Student: The target is a bacterial DUF1993 domain-containing protein: MTSMMYAMAVESFVPGLNSLTSLLDKGAAYARESKLDLVNARLAPDMYTLAQQVQQACNYAKDGTVRLTGRIPAERDAVGTSFAGLKAEIARTIEHLDGVTAAAFEGAEGRDCSIDRSDEGFVITMDGLRFLRAWSLPHFYFHLVTAYDILRHNGVDIGKRDYASWIGDFVRPHN

The starting antibody Fv, with its heavy (HC) and light (LC) chains each numbered sequentially, is: VH: EVQLVESGGGLVKPGGSLKLSCAASGFTISGGTMSWVRQTPEKRLEWVAMIPAFPSFTYYPDSVKGRFTISRDNAKNTLYLQMSSLRSEDTAMYYCARRGWEPSGYYWGQGTLVTVSS VL: DIQMTQSPASQSASLGESVTITCLASQTVKKYLAWYQQKPGKSPQLLIYAASELADGVPSRFSGSGSGTKFSFKISSLQAEDFVSYYCQQLSEAPYTFGGGTKLEIK

The two are predicted to dock like this:
């Protein structure tokens, strides 16, 4: 295990996606009791719905990995936007990430990454380290946090520890 | 509710000037790409100006470059189109439009009519 | 400049039928293509973005496909309110040009 890029990418994405699955389980239970249409809820009219936030978190995790390693996810049929469909999308994303090895990230920190925004009249070019730090991870967490916030805003009983559940792996007794 | 409301259109003689305004509500204009699009009497749509969310540089087609200037005042949440050296072919309904990073952020105003005639 | 050739310019159809509208780009626009609906006296409204993605609230009878230079827009099971005008726009590079439009008329 020798790649810092692998650790910052895959070992950030997978715990975040596991947390998202857990948040959606609590969201689904609450939606059943409350009869709220949570998957279509949004924080503002010009922001994505919960379902779209989940899909974007998955997309940024996959895109980050593709650009840094060249490992392209298998094409799959759409799974829909129900809670079950969203969890299936997360599971497929984790399955892809689990298949990417630390060796696949060799040389990734120096790789030229280009995001084509010619639709806004520019292109964004970064090396792989800056791409992961300044583009991939920030966008992934933006959508992950927004999904958490949509659920919390609508009354789902979740808090910061539900979001950051991966910290539990590092908790140690105080002597 | 997201709204874009254009104003400042009217009748102007060739060679004249007008400044169009677009007041935005329900979102912050600095967070998205703002454009002006016009529709001619023949119903053709033409993009005429853009100011991106990142970094501020303005874009124009050759038909209006040097004559039209797009700008925004973030404090007033307002987009502008300064038009000068107007020609009869500039006669159109002028819409402001927003295209955000997210597709739910695609909005058009109601339009303001500009007529360039002797 | 990228030219967008939209066809047909006019199309007649009956309620419940399906219609297809085509846009051809003079060079690749990848998937950066949008489709708009315009009702008389109103501004255009986004239906499809990124060639094939439905905008929020758009009925599933609307669909888009294509990439590169050839794009199709389809309305299945035409409703009375669908007999209006439609435009494509490439968003690949400035100037962001529109197709010439298609007016859909009830037969």
């Amino acid at each position: 295990m020798t790649s810092m890029m692998y650790a910052m990418a895959v070992e950030s994405f997978v715990p975040g996606l596991n947390s998202l699955t857990s948040l959606l389980d609590k969201g689904a239970a609450y939606a059943r009791e409350s009869k709220l249409d949570l998957v279509n809820a949004r924080l503002a009219p010009d922001m994505y719905t919960l379902a779209q936030q989940v899909q974007q978190a998955c997309n940024y995790a996959k895109d980050g990995t593709v650009r840094l390693t060249g490992r392209i996810p298998a094409e799959r049929d759409a799974v829909g936007t129900s809670f079950a469909g969203l969890k299936a999308e997360i599971a497929r994303t984790i399955e892809h990430l689990d298949g990417v090895t630390a060796a696949a990230f060799e040389g990734a920190e120096g790789r030229d990454c280009s995001i084509d925004r010619s639709d806004e009249g520019f292109v964004i070019t970064m090396d792989g380290l800056r791409f992961l730090r300044a583009w991939s991870l920030p966008h992934f967490y933006f959508h992950l946090v927004t999904a958490y916030d949509i659920l919390r805003h609508n009354g789902v009983d979740i808090g910061k520890r539900d979001y950051a559940s991966w910290i539990g792996d590092f908790v140690r007794p105080h002597n | 509710e997201v709204q874009l409301v254009e104003s400042g259109g009217g009748l102007v003689k060739p060679g004249g000037s007008l400044k169009l305004s677009c007041a935005a509500s329900g979102f912050t204009i600095s967070g998205g790409t703002m454009s002006w699009v016009r529709q001619t009497p023949e119903k053709r749509l033409e993009w005429v100006a853009m100011i991106p969310a990142f970094p501020s540089f303005t874009y124009y087609p050759d038909s209006v470059k040097g004559r039209f200037t797009i700008s925004r005042d973030n404090a007033k949440n307002t987009l502008y189109l300064q038009m000068s050296s107007l020609r009869s072919e500039d006669t159109a309904m002028y819409y402001c439009a927003r295209r955000g990073w997210e597709p739910s952020g695609y909005y058009w105003g109601q339009g303001t009519l500009v007529t360039v005639s002797s | 400049d990228i030219q967008m050739t939209q066809s047909p310019a006019s199309q007649s159809a009956s309620l419940g039928e399906s219609v297809t509208i085509t846009c051809l780009a003079s060079q690749t626009v990848k998937k950066y293509l949008a489709w708009y609906q315009q009702k008389p006296g109103k501004s255009p409204q986004l239906l499809i973005y990124a060639a094939s993605e439905l905008a929020d609230g758009v009925p599933s009878r609307f669909s888009g496909s294509g990439s590169g230079t050839k794009f199709s827009f389809k309305i299945s099971s035409l409703q009375a309110e669908d007999f209006v005008s439609y435009y494509c726009q490439q968003l690949s590079e400035a100037p962001y040009t529109f197709g010439g439009g298609t007016k859909l008329e009830i037969k």

Tutor: Every structure and effect on binding here is a computational prediction, not a measurement.

Student: The first round changes HC Tyr107 to Phe in CDR-H3 and LC Lys30 to Arg in CDR-L1. The starting design has no reliable pose, so their contacts are unknown. Does this weaken the interaction?

Tutor: Yes, it is predicted to. The variant cannot be placed reliably either, so no contact explains why. The starting design remains the incumbent, our best so far.

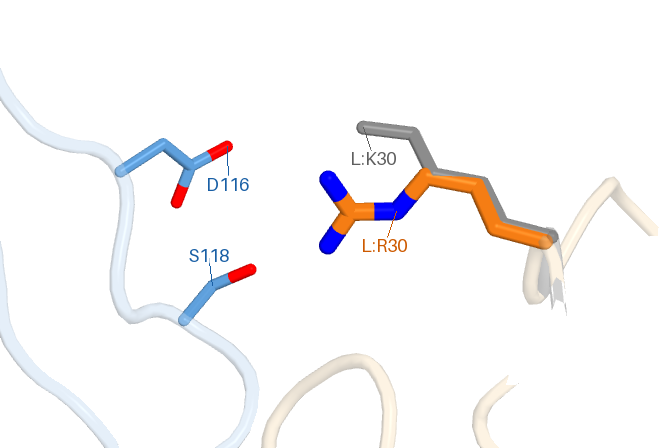
LC Lys30 to Arg near target Asp116 and Ser118, with the old side chain gray, the new one orange and target residues blue. Dashes in these pictures mark polar contacts in a single prediction; the text counts only contacts that most of the models share.

Student: Would LC Tyr32 to Arg in CDR-L1, with LC Asp56 to Glu in CDR-L2, tighten or loosen the grip?

Tutor: Likely neither, by the prediction, so the incumbent stays. A pose does emerge: LC Arg32 forms a salt bridge with target Asp116 and hydrogen bonds to its backbone and to target Ser118, while LC Glu56 pairs with target Arg42. Plausible charge pairs alone do not guarantee a gain.

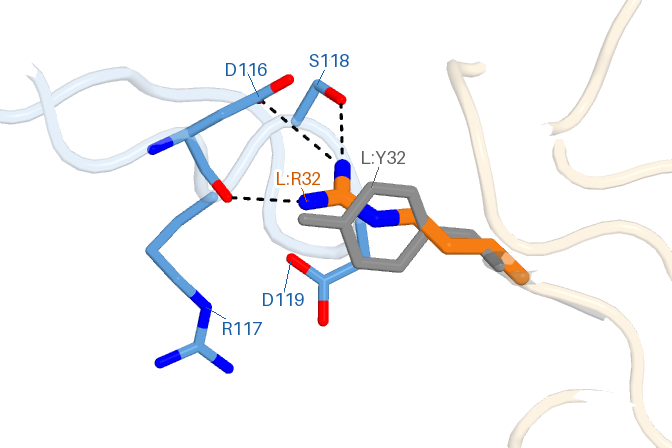
LC Tyr32 to Arg beside target Asp116 through Asp119.

Student: Does HC Ala53 to Ile in CDR-H2, with HC Gly105 to Pro in CDR-H3, improve binding, or is it a liability?

Tutor: It's a predicted liability, and both are dropped. Isoleucine adds bulk and proline restricts the backbone, but without a trustworthy pose the cause stays open.

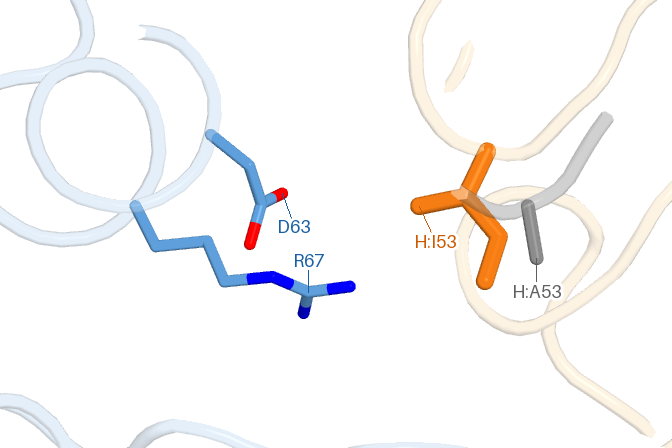
HC Ala53 to Ile with target Asp63 and Arg67.

Student: Does HC Met50 to Ile in CDR-H2, with LC Ala94 to Tyr in CDR-L3, weaken the interaction?

Tutor: Yes, the modelled interaction weakens, again with no dependable contacts to interpret. Neither mutation is kept.

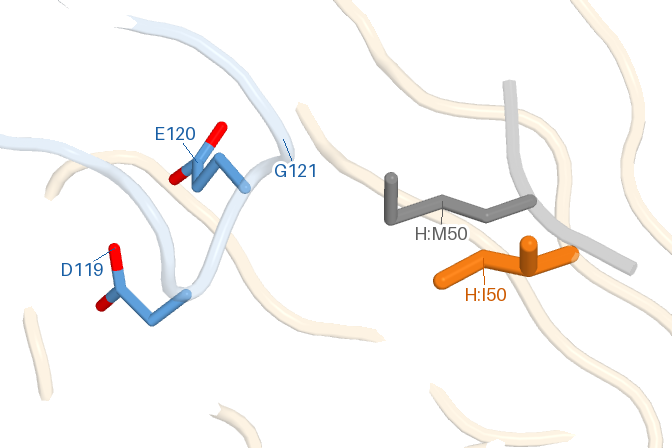
HC Met50 to Ile near target Asp119, Glu120 and Gly121.

Student: Would LC Asp56 to Gly, with LC Glu93 to Ile in CDR-L3, tighten or loosen the grip?

Tutor: Loosen it, the prediction says. Two negative charges disappear, but the placement is too uncertain to identify any lost partners. We stay with the starting design.

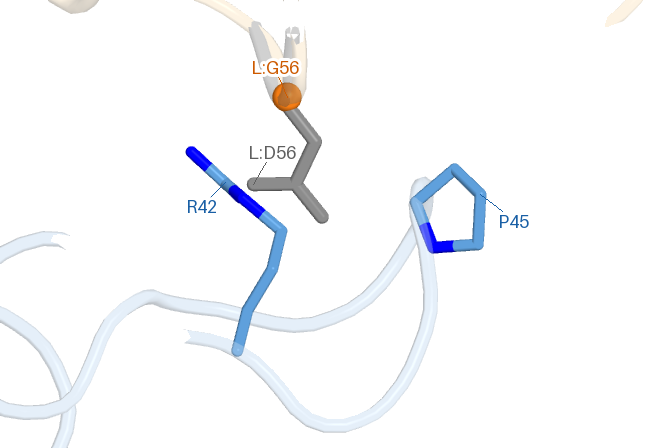
LC Asp56 to Gly with target Arg42 and Pro45.

Student: Do HC Gly26 to Val in CDR-H1 and HC Gly105 to Ser improve binding, or are they a liability?

Tutor: They improve predicted binding, giving a new incumbent with a defined pose. Neither new residue touches the target consistently. Replacing flexible glycines may steady the loops, but that is an inference, and neither mutation can be credited alone.

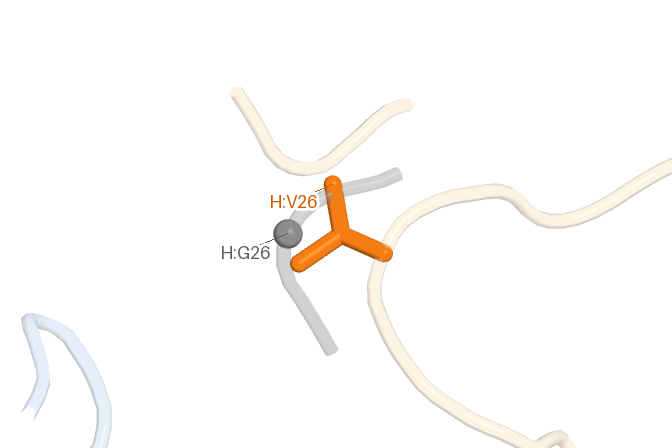
HC Gly26 to Val, with no target residue close enough to draw.

Student: Next come LC Asp56 to Tyr and LC Tyr96 to Arg. In this incumbent, the aspartate forms a salt bridge with target Arg42. LC Tyr96, in CDR-L3, rests on target Asp119 and hydrogen bonds to the backbone of target Ser118 and Gly121. Does the pair weaken the interaction?

Tutor: Yes, the predicted loss is large, and the incumbent stays. No reliable pose survives. Removing a charge pair and a ring fitted against the target's loop could each contribute.

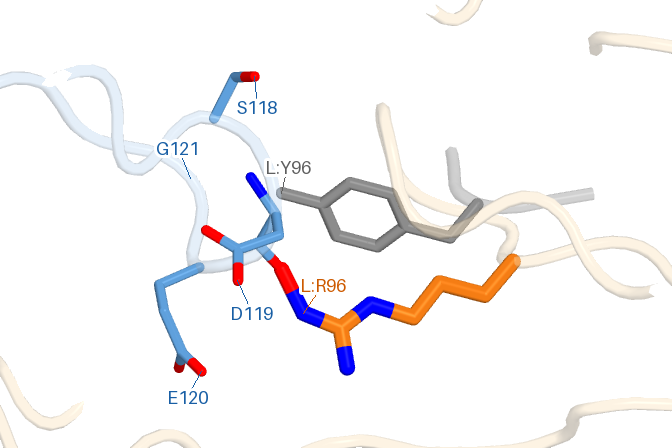
LC Tyr96 to Arg beside target Ser118 through Gly121.

Student: HC Phe54 in CDR-H2 grazes target Phe122, and HC Pro103 in CDR-H3 just reaches target Tyr48. Would HC Phe54 to Trp with HC Pro103 to Phe tighten or loosen the grip?

Tutor: The computed grip loosens, so neither is kept. The pose becomes uncertain. Perhaps the larger rings do not fit, or the loop needs proline's rigidity; light contact need not mean spare room.

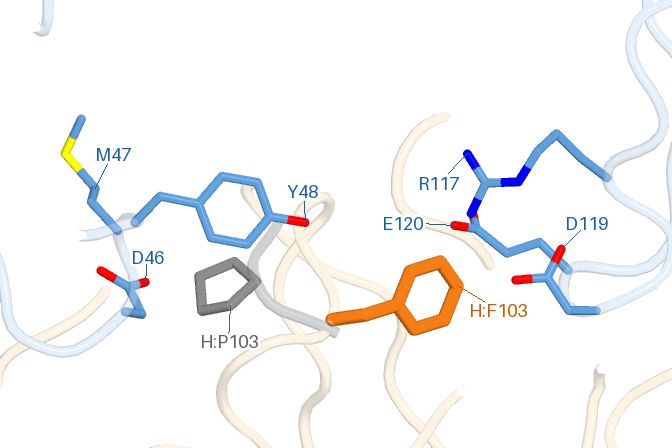
HC Pro103 to Phe with target Asp46, Met47, Tyr48 and Asp119.

Student: LC Tyr32 lies against target Asp116 and hydrogen bonds to it, while LC Glu53 in CDR-L2 has no lasting contact. Do LC Tyr32 to Lys and LC Glu53 to Asn help binding, or are they a liability?

Tutor: They improve predicted binding, and both carry forward. LC Lys32 forms salt bridges with target Asp116 and Asp119, keeps a hydrogen bond to the former's backbone and adds one to target Ser118. LC Asn53 finds no steady partner. Bridging both aspartates may help, since the earlier arginine paired with only one, though in a different background. Removing the glutamate's charge may also matter.

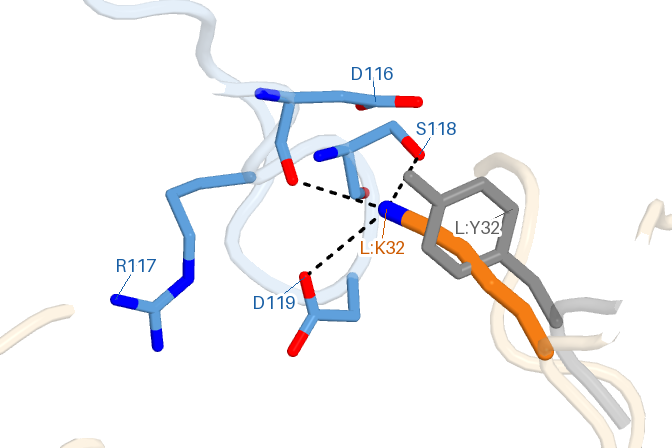
LC Tyr32 to Lys beside target Asp116 through Asp119.

Student: LC Asp56 now hydrogen bonds to target Gln52 as well as pairing with target Arg42, and LC Tyr96 keeps its loop contacts. Do LC Asp56 to Phe and LC Tyr96 to Leu weaken the interaction?

Tutor: Yes, severely in the prediction, and both are discarded. The binder has no convincing placement, plausibly because these hydrophobic side chains cannot replace the polar bonds. The same two positions change together as before, so their shares cannot be separated.

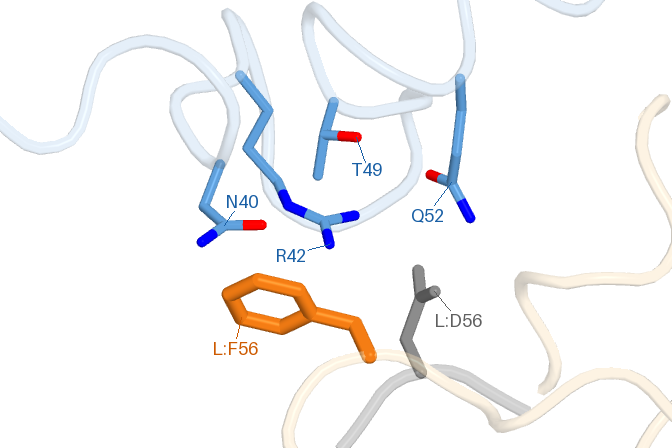
LC Asp56 to Phe with target Asn40, Arg42, Thr49 and Gln52.

Student: HC Ser104 in CDR-H3 brushes target Tyr48. LC Leu91 in CDR-L3 sits against target Asp119, their backbones hydrogen bonded. Would HC Ser104 to Tyr with LC Leu91 to His tighten or loosen the grip?

Tutor: Likely neither; predicted binding is similar, and the incumbent stands. The tyrosine only skims target Tyr48 and Asp119, and the histidine target Ser118 and Asp119. HC Glu102 gains hydrogen bonds to target Tyr60 and His143, but HC Arg98 loses its salt bridge to target Asp46, and LC Lys32 its bond to target Asp116's backbone. These changes may cancel.

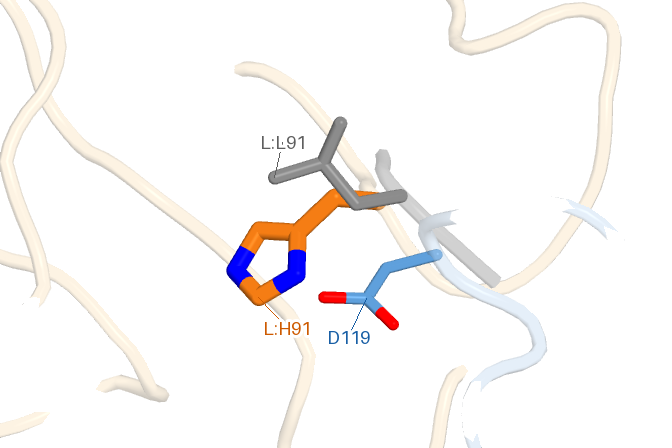
LC Leu91 to His beside target Asp119.

Student: What about HC Arg99 to Lys with HC Ser104 to Pro? The CDR-H3 arginine nestles against target Asp119 in a salt bridge, near the like-charged target Arg117, and the serine still brushes target Tyr48. Improvement or liability?

Tutor: A predicted improvement, and the new incumbent. The lysine keeps the arginine's contacts, including the nearby like charge, while the proline settles against target Tyr48. HC Pro52 now meets target Phe122, and HC Glu102 hydrogen bonds to target Gln56 and Tyr60, although HC Arg98 loses its bridge to target Asp46. Proline may stiffen the loop and offer the aromatic ring a nonpolar face, but its effect is not isolated.

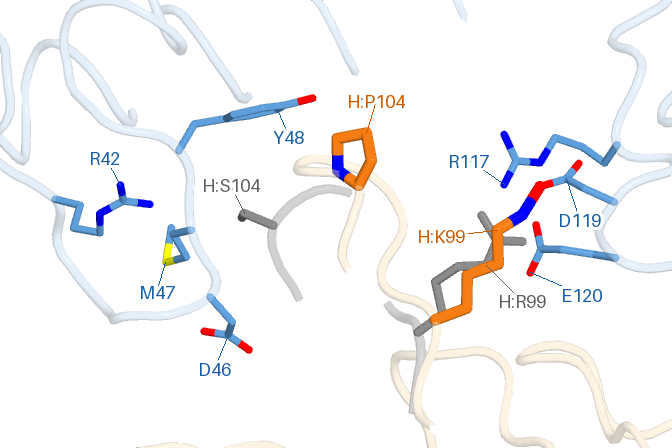
HC Arg99 to Lys and HC Ser104 to Pro with target Asp46, Tyr48, Arg117 and Asp119.

Student: HC Pro103 now lies against target Asp46, Met47 and Tyr48, and LC Lys32 bridges target Asp116 and Asp119. Do HC Pro103 to Ser and LC Lys32 to Tyr weaken the interaction?

Tutor: Yes, the computed loss is large, so neither stays. The serine offers only a hydrogen bond to target Asp46's backbone. The tyrosine contacts target Asp116 but cannot form salt bridges. HC Lys99 and Glu102 also lose contacts, though HC Arg98 regains its bridge. Lost packing and lost charge pairing may both be responsible.

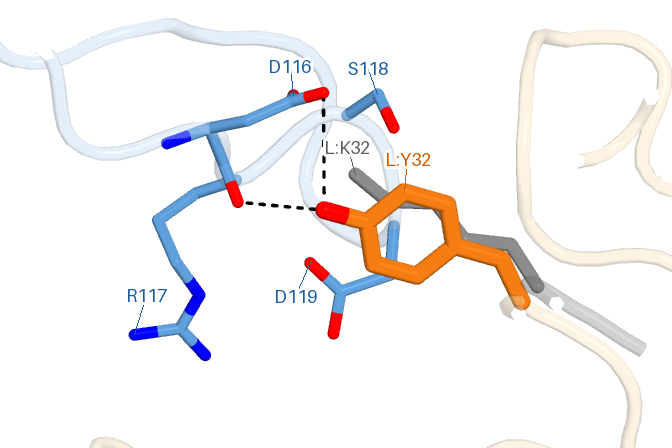
LC Lys32 to Tyr beside target Asp116 through Asp119.

Student: Would HC Pro103 to Val and HC Pro104 to Arg, replacing both prolines that lean on target Tyr48, tighten or loosen the grip?

Tutor: They are expected to loosen it, and the prolines stay. The arginine still rests on target Tyr48, but the valine hardly reaches it. HC Arg98 recovers its bridge, while HC Pro52, Lys99 and Trp101 lose packing against target Phe122, Asp119 and His139, respectively. That suggests the prolines help position other contacts.

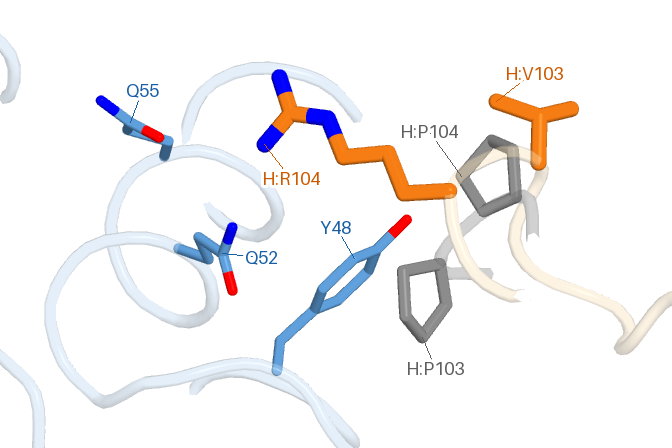
HC Pro103 to Val and HC Pro104 to Arg with target Tyr48, Gln52 and Gln55.

Student: HC Trp101 in CDR-H3 presses against target Arg117, Trp135 and His139, and LC Tyr96 still bonds to the backbone of target Ser118 and Gly121. Do HC Trp101 to Val and LC Tyr96 to Asn improve binding, or are they a liability?

Tutor: They are a major predicted liability and are dropped. No credible pose remains. The smaller side chains probably cannot span the space the rings fill.

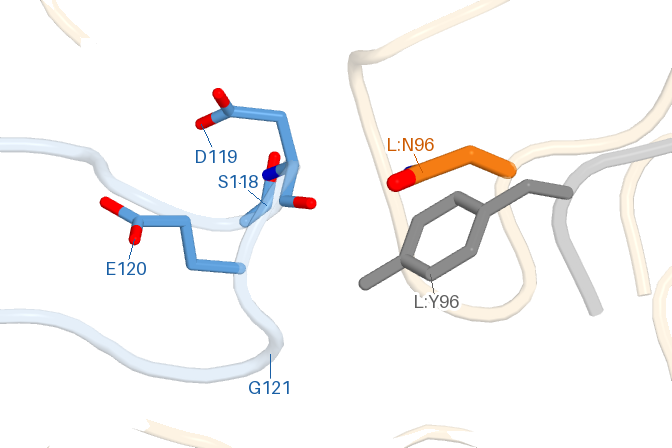
LC Tyr96 to Asn beside target Ser118 through Gly121.

Student: HC Glu102 in CDR-H3 lies against target Tyr48 and Tyr60 and hydrogen bonds to target Gln56, Tyr60 and His143. LC Lys32 still bridges the target's aspartates. Do HC Glu102 to Phe and LC Lys32 to His weaken the interaction?

Tutor: Yes, predicted binding falls sharply, so the incumbent holds. The pose is unresolved, but chemistry suggests a reason: phenylalanine cannot make those hydrogen bonds, and histidine is shorter than lysine and mostly uncharged.

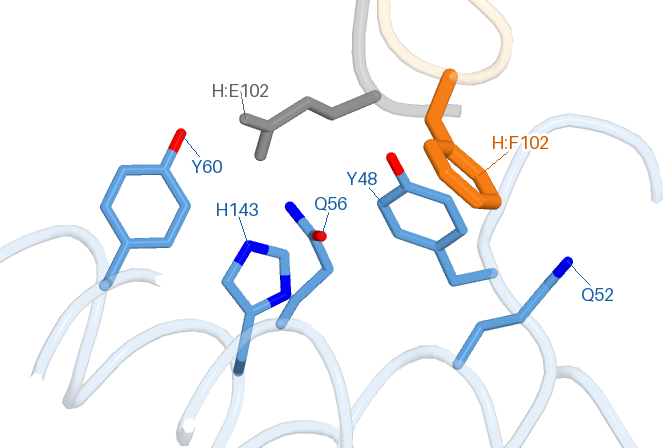
HC Glu102 to Phe with target Tyr48, Gln56, Tyr60 and His143.

Student: Which design is best overall?

Tutor: The one combining HC Gly26 to Val, Arg99 to Lys, Ser104 to Pro and Gly105 to Ser with LC Tyr32 to Lys and Glu53 to Asn. It is predicted to bind far better than the start, with moderate confidence in its interface: VH: EVQLVESGGGLVKPGGSLKLSCAASVFTISGGTMSWVRQTPEKRLEWVAMIPAFPSFTYYPDSVKGRFTISRDNAKNTLYLQMSSLRSEDTAMYYCARKGWEPPSYYWGQGTLVTVSS VL: DIQMTQSPASQSASLGESVTITCLASQTVKKKLAWYQQKPGKSPQLLIYAASNLADGVPSRFSGSGSGTKFSFKISSLQAEDFVSYYCQQLSEAPYTFGGGTKLEIK

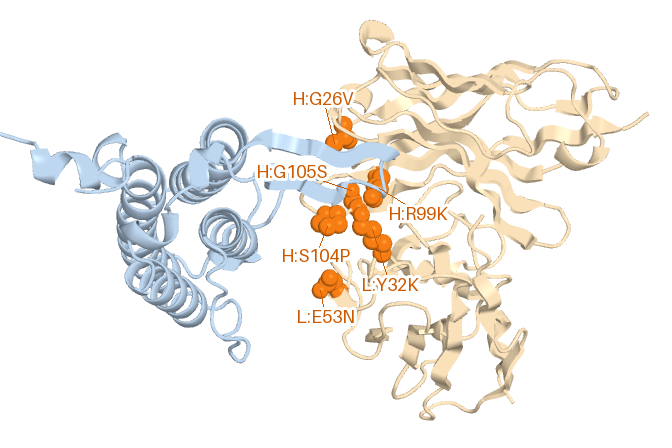
The final complex, with the target pale blue, the binder pale orange and side chains that differ from the start as orange spheres.

Student: What does this target want from a binder?

Tutor: Along target Asp116 to Phe122, the predictions favor positive charges facing the aspartates, from LC Lys30, LC Lys32 and HC Lys99, and tyrosines bonding to the backbone, from LC Tyr96 and HC Tyr59. HC Thr33 and Met50 cover target Glu120, while HC Pro52 and Phe54 give target Phe122 nonpolar partners.

In CDR-H3, they favor a large aromatic at HC 101 against target Trp135 and His139, a hydrogen-bonding glutamate at HC 102, and prolines at HC 103 and 104 against target Tyr48. An acid at LC 56 suits target Arg42.

Because the mutations come in pairs, each preference is an inference. Still, the predictions argue against trading charged contacts for neutral rings, replacing HC Trp101 or LC Tyr96 with nonaromatic residues, or giving up those prolines.